# Fitting a minibinder to a bacterial metallohydrolase

This site on a bacterial TIGR04338 family metallohydrolase mixes aromatic and aliphatic side chains with charged and polar ones, spread over helices, a short strand and a loop. The chemical problem is to cover the nonpolar surface while compensating any polar groups that lose their water.

Target sequence: MIGADVPRDSQRARVYAAEAFVRTLFDRVTAHGSPTVEFFGTQLTLPPEGRFGSVASVQRYVDDVLALPAVGQNWPTVSPVRVRARRAATAAHYENHGGTGTIAVPDRHTAGWAMRELVVLHEVAHHLCQVPPPHGPEFVATVCTLTELVMGPEVGHVFRVVYAQEGVR

Starting minibinder, 77 residues long: MRELAEKIERAVESGASAEELKRLLREFLDIMEENGIPEEIHAAKYAARWLQDPYKSNREIAILLMHPVVEKFEERQ

This is the structural model for those sequences.
């Protein structure tokens, strides 16, 4: 394996594009006030997507996710991760400094614009998957498994289909 | 660009022919490729692909993907 020859993060844009589709699907569920949505000719029942009004609530959610028995079974070396505000930014991101992981979430002029569950789970997947590149096949598999475990099999299915449609491994 | 996006939305909703939809999308993508930044162009191509999806429900999601691309482009102009 390789520390010095980290593979290029060639599918980053496609991963984010696929995830935008998924978020828009959930936005449609919210807009219609119904948990059902049609996806590739099949009617799916999607869980409500969590939304968070504060860094503290994101921290509690992340701690709860990492404490799930199924998460520990799939990622036995999982460690806690700190959530902090990210000033002057519009996107969340994951940092790893000296083996210590941190999830930074945007602090746009109000916490009330709400960090959404799908965005938080993307960053948790970075914490769970330390294999470079950051949006490689191991990360993609982690997102699919994590969303299935946390949000249910229909959400995992949606991610798998939309990633495949984008040519994301 | 907003007018073209409205035409595209109506074409999808009314079930316009594949030929008419492709013509509108070609015009949309030509404008985006000529005047957009890479992020906008990528997002536009992504939405355009889904706007041609065989499933109507997927095309409806694509309309929602298209709207913020158009708004951001217009604000930058």
């Amino acid at each position: 394996m390789i520390g010095a020859d980290v593979p290029r993060d060639s599918q980053r844009a496609r991963v984010y594009a696929a995830e935008a589709f998924v978020r828009t699907l959930f936005d449609r569920v919210t807009a219609h006030g119904s948990p059902t949505v049609e996806f590739f000719g099949t009617q799916l029942t999607l869980p409500p997507e969590g939304r968070f009004g504060s860094v503290a609530s994101v921290q509690r959610y992340v701690d709860d996710v990492l404490a799930l028995p199924a998460v520990g079974q799939n990622w036995p070396t999982v460690s806690p991760v700190r959530v902090r505000a990210r000033r002057a930014a519009t996107a969340a991101h994951y940092e790893n400094h000296g083996g210590t992981g941190t999830i930074a979430v945007p602090d746009r002029h109000t916490a009330g614009w709400a960090m959404r569950e799908l965005v938080v789970l993307h960053e948790v997947a970075h914490h769970l998957c330390q294999v470079p590149p950051p949006h490689g096949p191991e990360f993609v598999a982690t997102v699919c498994t994590l969303t299935e475990l946390v949000m249910g099999p229909e959400v995992g299915h949606v991610f798998r289909v939309v990633y495949a449609q984008e040519g994301v491994r | 660009m907003r007018e073209l996006a409205e035409k595209i939305e109506r074409a999808v909703e009314s079930g316009a022919s594949a030929e008419e939809l492709k013509r509108l999308l070609r015009e949309f993508l030509d404008i985006m490729e000529e005047n957009g930044i890479p992020e906008e162009i990528h997002a536009a191509k992504y939405a355009a692909r889904w706007l041609q999806d065989p499933y109507k429900s997927n095309r409806e999601i694509a309309i929602l993907l298209m709207h913020p691309v158009v708004e951001k482009f217009e604000e930058r102009q």

All structures and binding changes here come from computational prediction, not from laboratory measurement. Each mutant is made from the incumbent, the best binder so far, and compared with it. Mutations are always in the binder.

## Binder helices 3 and 4

Mutating asparagine 58 to serine, in helix 4, is computed to be unfavorable. Neither the starting design nor this mutant can be placed reliably on the target, so contacts cannot explain the difference. Asn58 stays.

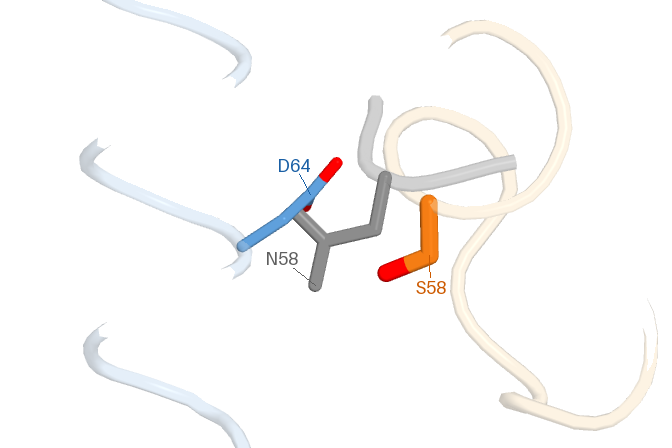
Asparagine 58 to serine, with the old binder laid onto the new pose, the old side chain gray, the new one orange and target Asp64 blue. Here and below, any dashes link polar atoms that lie close in one sampled model; the description keeps to bonds found in a majority of the models.

Changing arginine 49 to lysine, in helix 3, gives a predicted gain, and this mutant becomes the incumbent. The binder now has a well-defined pose, in which Lys49 forms a salt bridge with target Glu166. Both side chains are positive, so lysine's shorter reach or more compact charged group may make the difference.

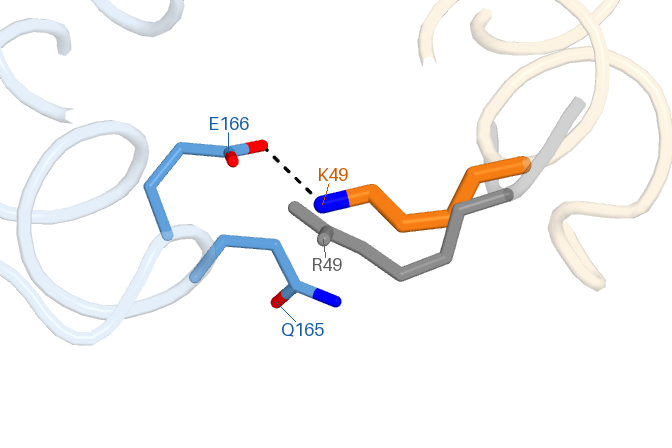
Arginine 49 to lysine, beside target Gln165 and Glu166.

With tryptophan 50 to methionine, one position along, computed binding goes down. Trp50 lies against target Phe21, Phe40 and Gln165 and hydrogen-bonds to Glu166, whereas the mutant's placement is uncertain. In this sequence the indole ring seems to help hold the pose, and it is retained.

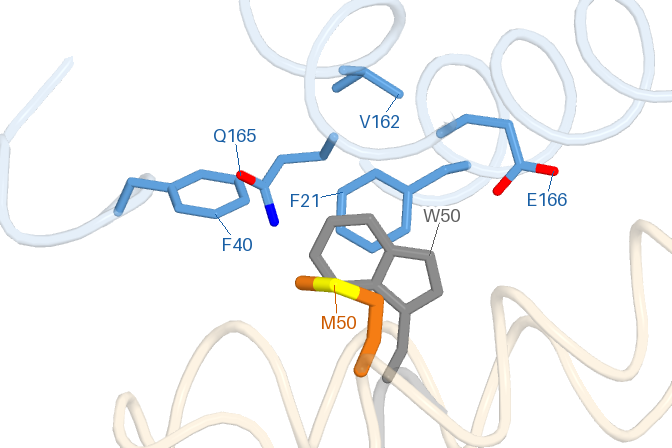
Tryptophan 50 to methionine, among target Phe21, Phe40, Gln165 and Glu166.

Lysine 49 to histidine is predicted to diminish binding sharply. The salt bridge to target Glu166 disappears along with any dependable pose. Histidine is shorter and mostly uncharged, so it probably cannot stand in for lysine's amine.

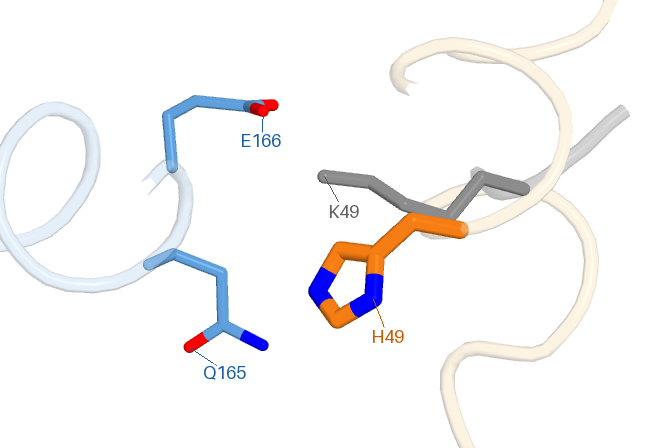
Lysine 49 to histidine, near target Gln165 and Glu166.

Pairing asparagine 58 to isoleucine with glutamate 60 to glutamine brings a large predicted loss. In the incumbent, Asn58 hydrogen-bonds to the backbone of target Phe40, and Glu60 forms a salt bridge with target Arg28. The mutant lacks both that amide and that charge on helix 4 and has no settled pose, but the two effects cannot be separated.

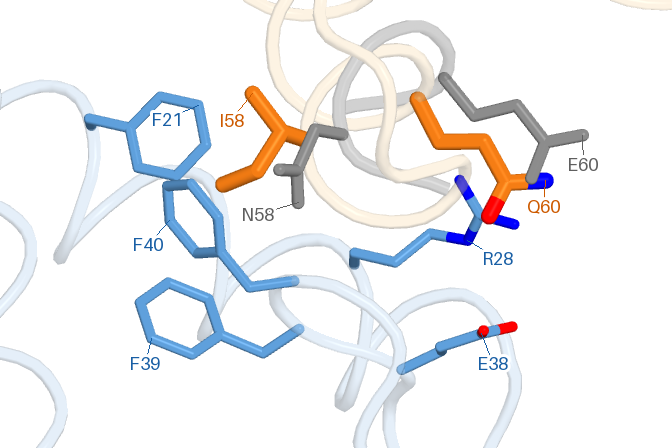
Asparagine 58 to isoleucine and glutamate 60 to glutamine, laid onto the earlier pose near target Arg28 and Phe40.

## Around target Tyr16, Phe21 and Arg28

With tyrosine 46 to leucine in helix 3 and leucine 65 to alanine in helix 4, the modelled interface improves, and both are carried forward. Tyr46 touches target Ala17 and Glu166, hydrogen-bonding to Glu166 and the Ala17 backbone; Leu46 instead rests on target Phe21, Gln165 and Glu166. Ala65 keeps its predecessor's contacts with target Phe21 and Thr24.

Elsewhere, binder Glu39 now meets target Tyr16, and binder His42 meets target Ala13 and Arg14. Lys49 loses its salt bridge, and binder Ile61 leaves target Phe21 and Thr24. Smaller side chains may let the binder reseat, though neither mutation can take sole credit.

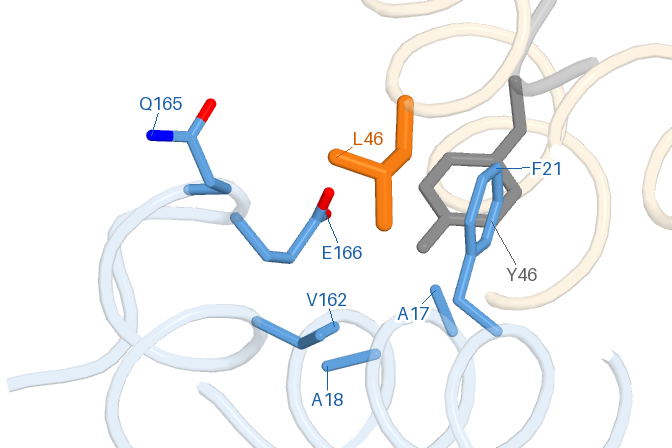
Tyrosine 46 to leucine, among target Ala17, Phe21, Gln165 and Glu166.

Glutamate 39 to aspartate, in helix 3, is computed to be strongly unfavorable. Glu39 leans on target Tyr16, while the mutant has no reliable placement. Since the charge is unchanged, glutamate's extra methylene probably supplies needed reach.

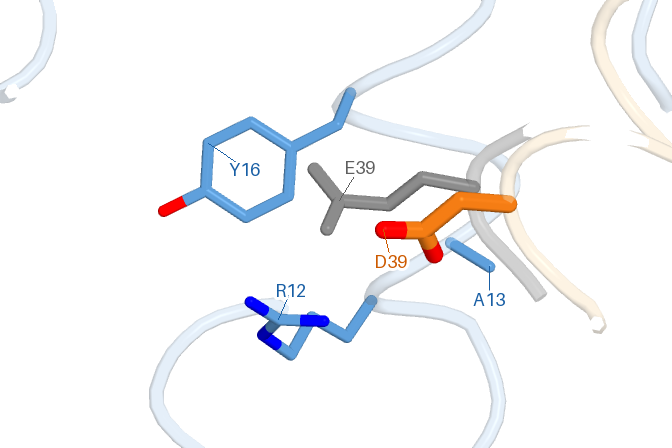
Glutamate 39 to aspartate, beside target Arg12, Ala13 and Tyr16.

On mutating leucine 46 to alanine, computed binding goes down steeply. Leucine's packing against target Phe21, Gln165 and Glu166 gives way to an uncertain pose. A methyl group is presumably too small to fill this space.

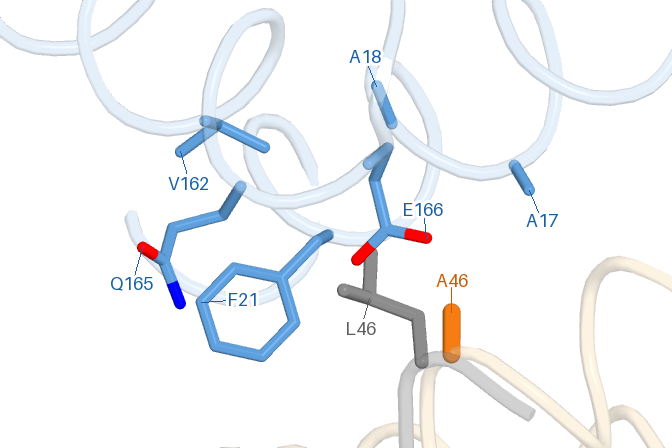
Leucine 46 to alanine, facing target Phe21, Gln165 and Glu166.

Tryptophan 50 to methionine, now alongside Leu46 and Ala65, is predicted to boost binding and joins the incumbent. Trp50 contacts target Phe21, Phe39, Phe40, Val162 and Gln165; Met50 keeps only Phe21 and Phe40. Binder Ala47 leaves target Phe21, but binder Ile61 gains target Phe21, Arg28 and Phe39. The flexible thioether may let helix 4 settle closer. The same mutation is unfavorable in the earlier background, so its value depends on its neighbors.

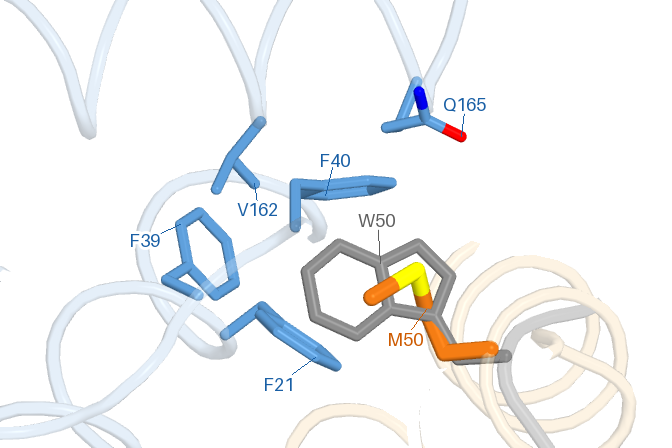
Tryptophan 50 to methionine, among target Phe21, Phe39 and Phe40.

Leucine 64 to alanine, in helix 4, yields a predicted gain and is kept. Either side chain touches target Arg28, so the contacts leave this result unexplained.

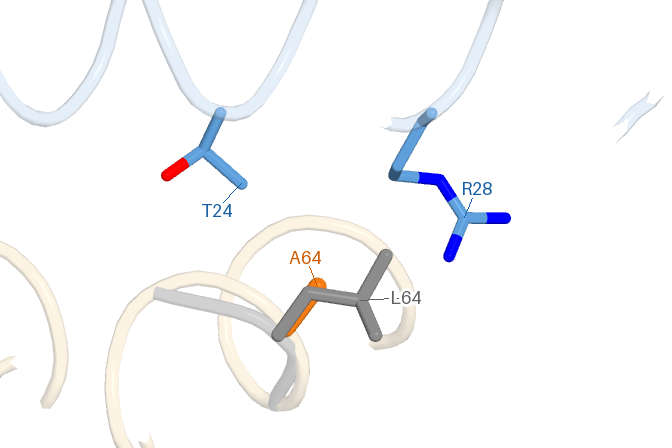
Leucine 64 to alanine, next to target Thr24 and Arg28.

## The target's strand, loop and Gln165

With asparagine 58 to tryptophan, the modelled interface deteriorates greatly. Asn58 touches target Phe40 and hydrogen-bonds to its backbone; Trp58 lies against target Phe39 and Phe40 without that bond. Binder Tyr55 also loses target Phe40, Ile61 loses target Phe39, and Ser57 loses its bond to the target's Glu38 backbone. A new hydrogen bond from binder His42 to target Glu166 does not compensate. A precisely placed amide seems to matter more here than nonpolar bulk.

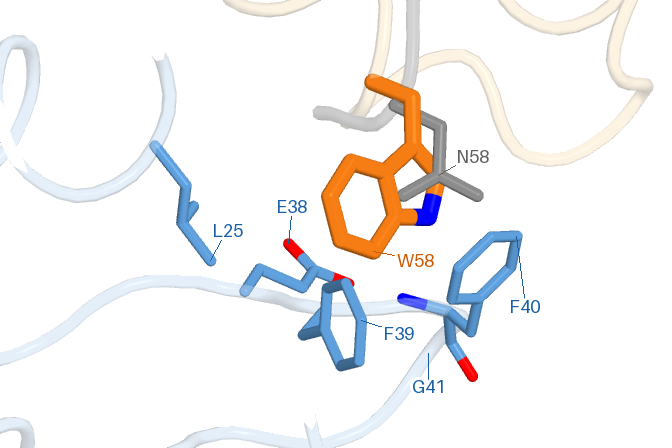
Asparagine 58 to tryptophan, against target Glu38, Phe39, Phe40 and Gly41.

Combining glutamate 34 to lysine with lysine 49 to valine is computed to be unfavorable. Position 34, in helix 2, has no persistent target contact in either form. Lys49 by now hydrogen-bonds to both the backbone and side chain of target Gln165, which valine only grazes. Losing those bonds is the likelier cause, although the pair does not isolate it.

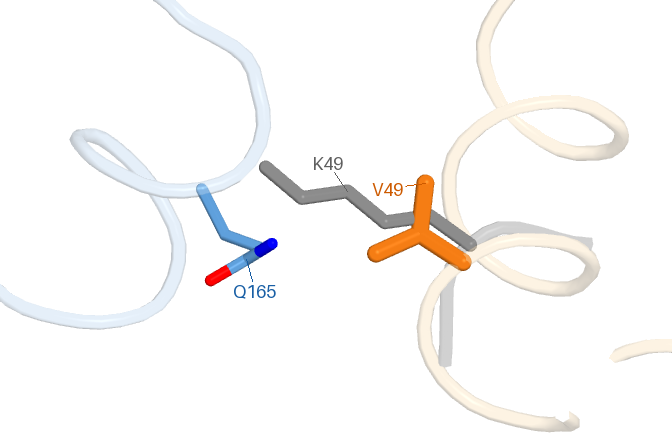
Lysine 49 to valine, beside target Gln165.

Lysine 49 to leucine, together with isoleucine 61 to leucine, produces a large predicted loss. Leu49 hardly reaches target Gln165, and its side chain cannot hydrogen-bond. Leu61 keeps target Phe21, Leu25 and Arg28 but trades Phe39 for Thr24, while binder Ser57 loses its backbone partner at target Glu38. Either mutation, or both, could be responsible.

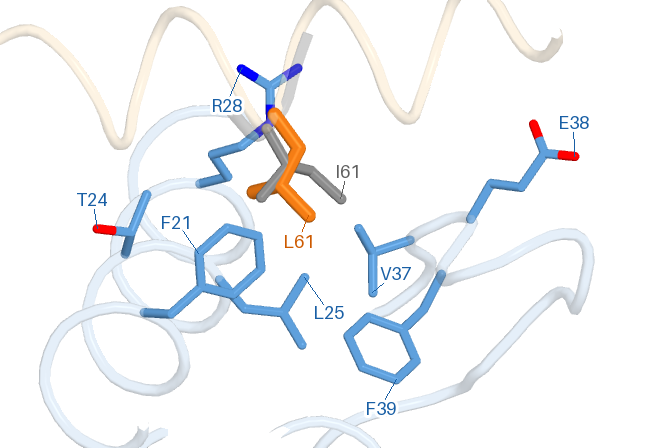
Isoleucine 61 to leucine, among target Phe21, Thr24, Leu25, Arg28 and Phe39.

Serine 57 to alanine, in helix 4, is predicted to diminish binding greatly. Alanine still touches target Glu38 but lacks the hydroxyl that bonds to its backbone. Binder Tyr55 also leaves target Phe40 and Gly41, and Lys49 loses its bond to the target's Gln165 backbone. This hydroxyl appears to keep a much wider region aligned.

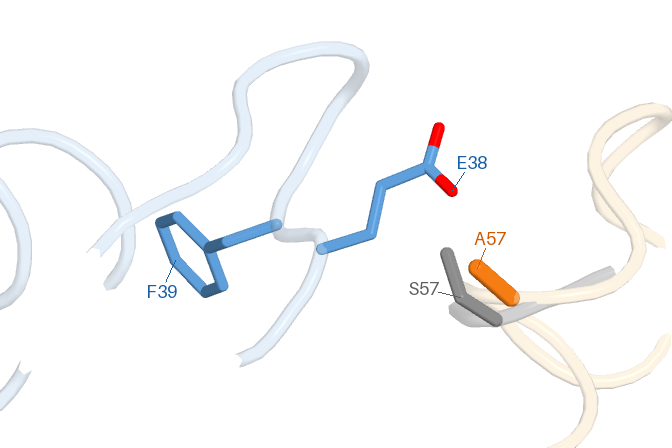
Serine 57 to alanine, alongside target Glu38 and Phe39.

## The target's helical face

For leucine 46 to valine, computed binding goes down sharply. The contacts with target Phe21, Gln165 and Glu166 are replaced by an ill-defined pose. Valine is nonpolar but shorter and branched nearer the backbone, so, like alanine, it probably falls short.

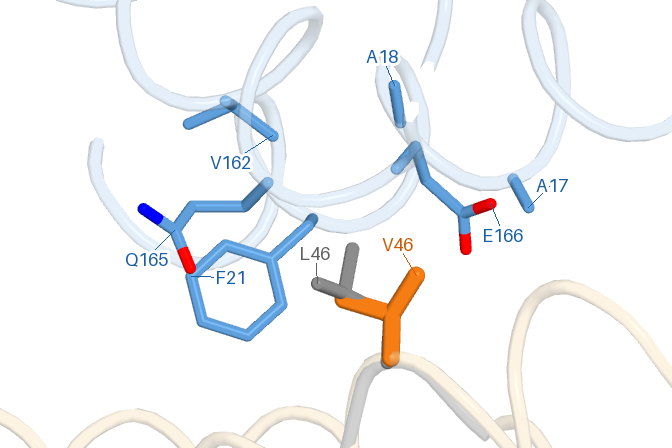
Leucine 46 to valine, laid onto the earlier pose near target Phe21, Gln165 and Glu166.

Leucine 46 to phenylalanine gives a predicted loss. The ring preserves leucine's partners and adds target Val162, and binder Glu39 gains target Ala13, but Ile61 parts from target Phe39. Extra bulk on helix 3 may disturb the seating of helix 4.

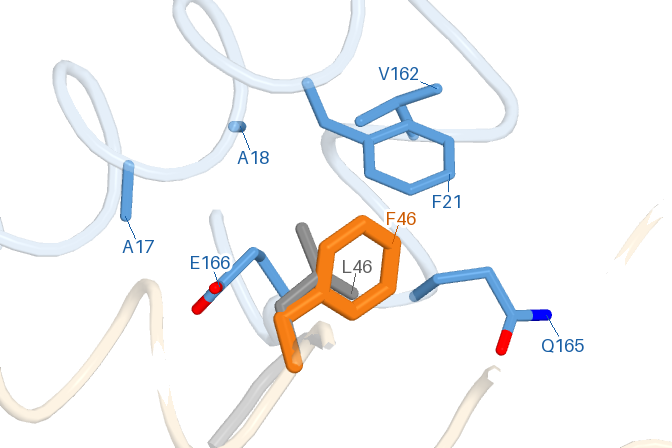
Leucine 46 to phenylalanine, among target Phe21, Val162, Gln165 and Glu166.

On returning alanine 65 to leucine, the modelled interface deteriorates. The side chain keeps target Phe21 but exchanges Thr24 for Ala20. Binder Glu39 gains a salt bridge to target Arg12 and contact with Ala13, while Ile61 swaps target Phe39 for Thr24. This single mutation supports alanine in the present background, perhaps because it leaves room for helix 4 to settle.

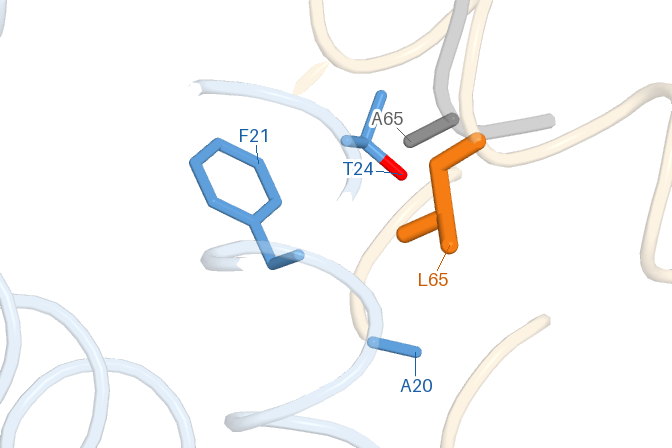
Alanine 65 to leucine, against target Ala20, Phe21 and Thr24.

Alanine 43 to glycine, in helix 3, plus asparagine 58 to tyrosine is computed to be highly unfavorable. The incumbent's Ala43 rests on target Ala17 and its Asn58 bonds to the target's Phe40 backbone; the mutant cannot be positioned with confidence. Glycine may loosen the helix and tyrosine may crowd the target's loop, but their shares are unknown.

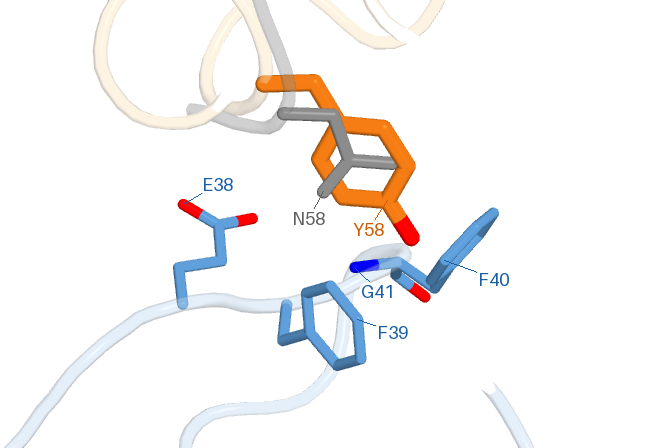
Asparagine 58 to tyrosine, laid onto the earlier pose near target Glu38, Phe39, Phe40 and Gly41.

## The whole interface

The best design in the series differs from the start by Leu46, Lys49, Met50, Ala64 and Ala65. It has a confidently modelled interface and shows a large predicted gain over the starting binder.

Final sequence: MRELAEKIERAVESGASAEELKRLLREFLDIMEENGIPEEIHAAKLAAKMLQDPYKSNREIAIAAMHPVVEKFEERQ

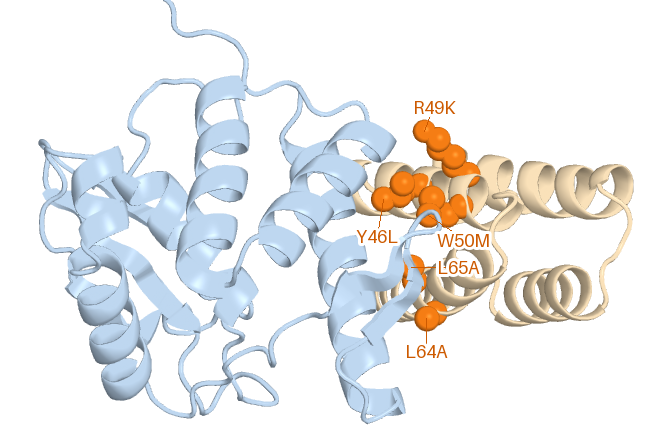
The final complex, with the target pale blue, the binder pale orange and side chains that differ from the start as orange spheres.

The predictions favor moderately sized nonpolar side chains around target Phe21. Binder position 46 prefers leucine to both smaller and larger residues, and position 50 prefers methionine once Leu46 and Ala65 are present. Ile61 spans target Phe21 and Phe39, with alanine favored over leucine nearby at 64 and 65.

Around this center, the favored design places polar groups precisely. Binder Ser57 and Asn58 bond to the target backbone at Glu38 and Phe40, Lys49 bonds to target Gln165, and Glu60 pairs with target Arg28, although Glu60 and Ile61 are never mutated alone. Binder Glu39 reaches target Tyr16, while the binder's His42, Ala43 and Tyr55 complete the rim.

The predictions argue against shortening Glu39 or Leu46, removing the hydrogen-bonding groups at 49, 57 or 58, and adding bulk at 46, 58 or 65, where new contacts come at the expense of the fit between Ile61 and target Phe39.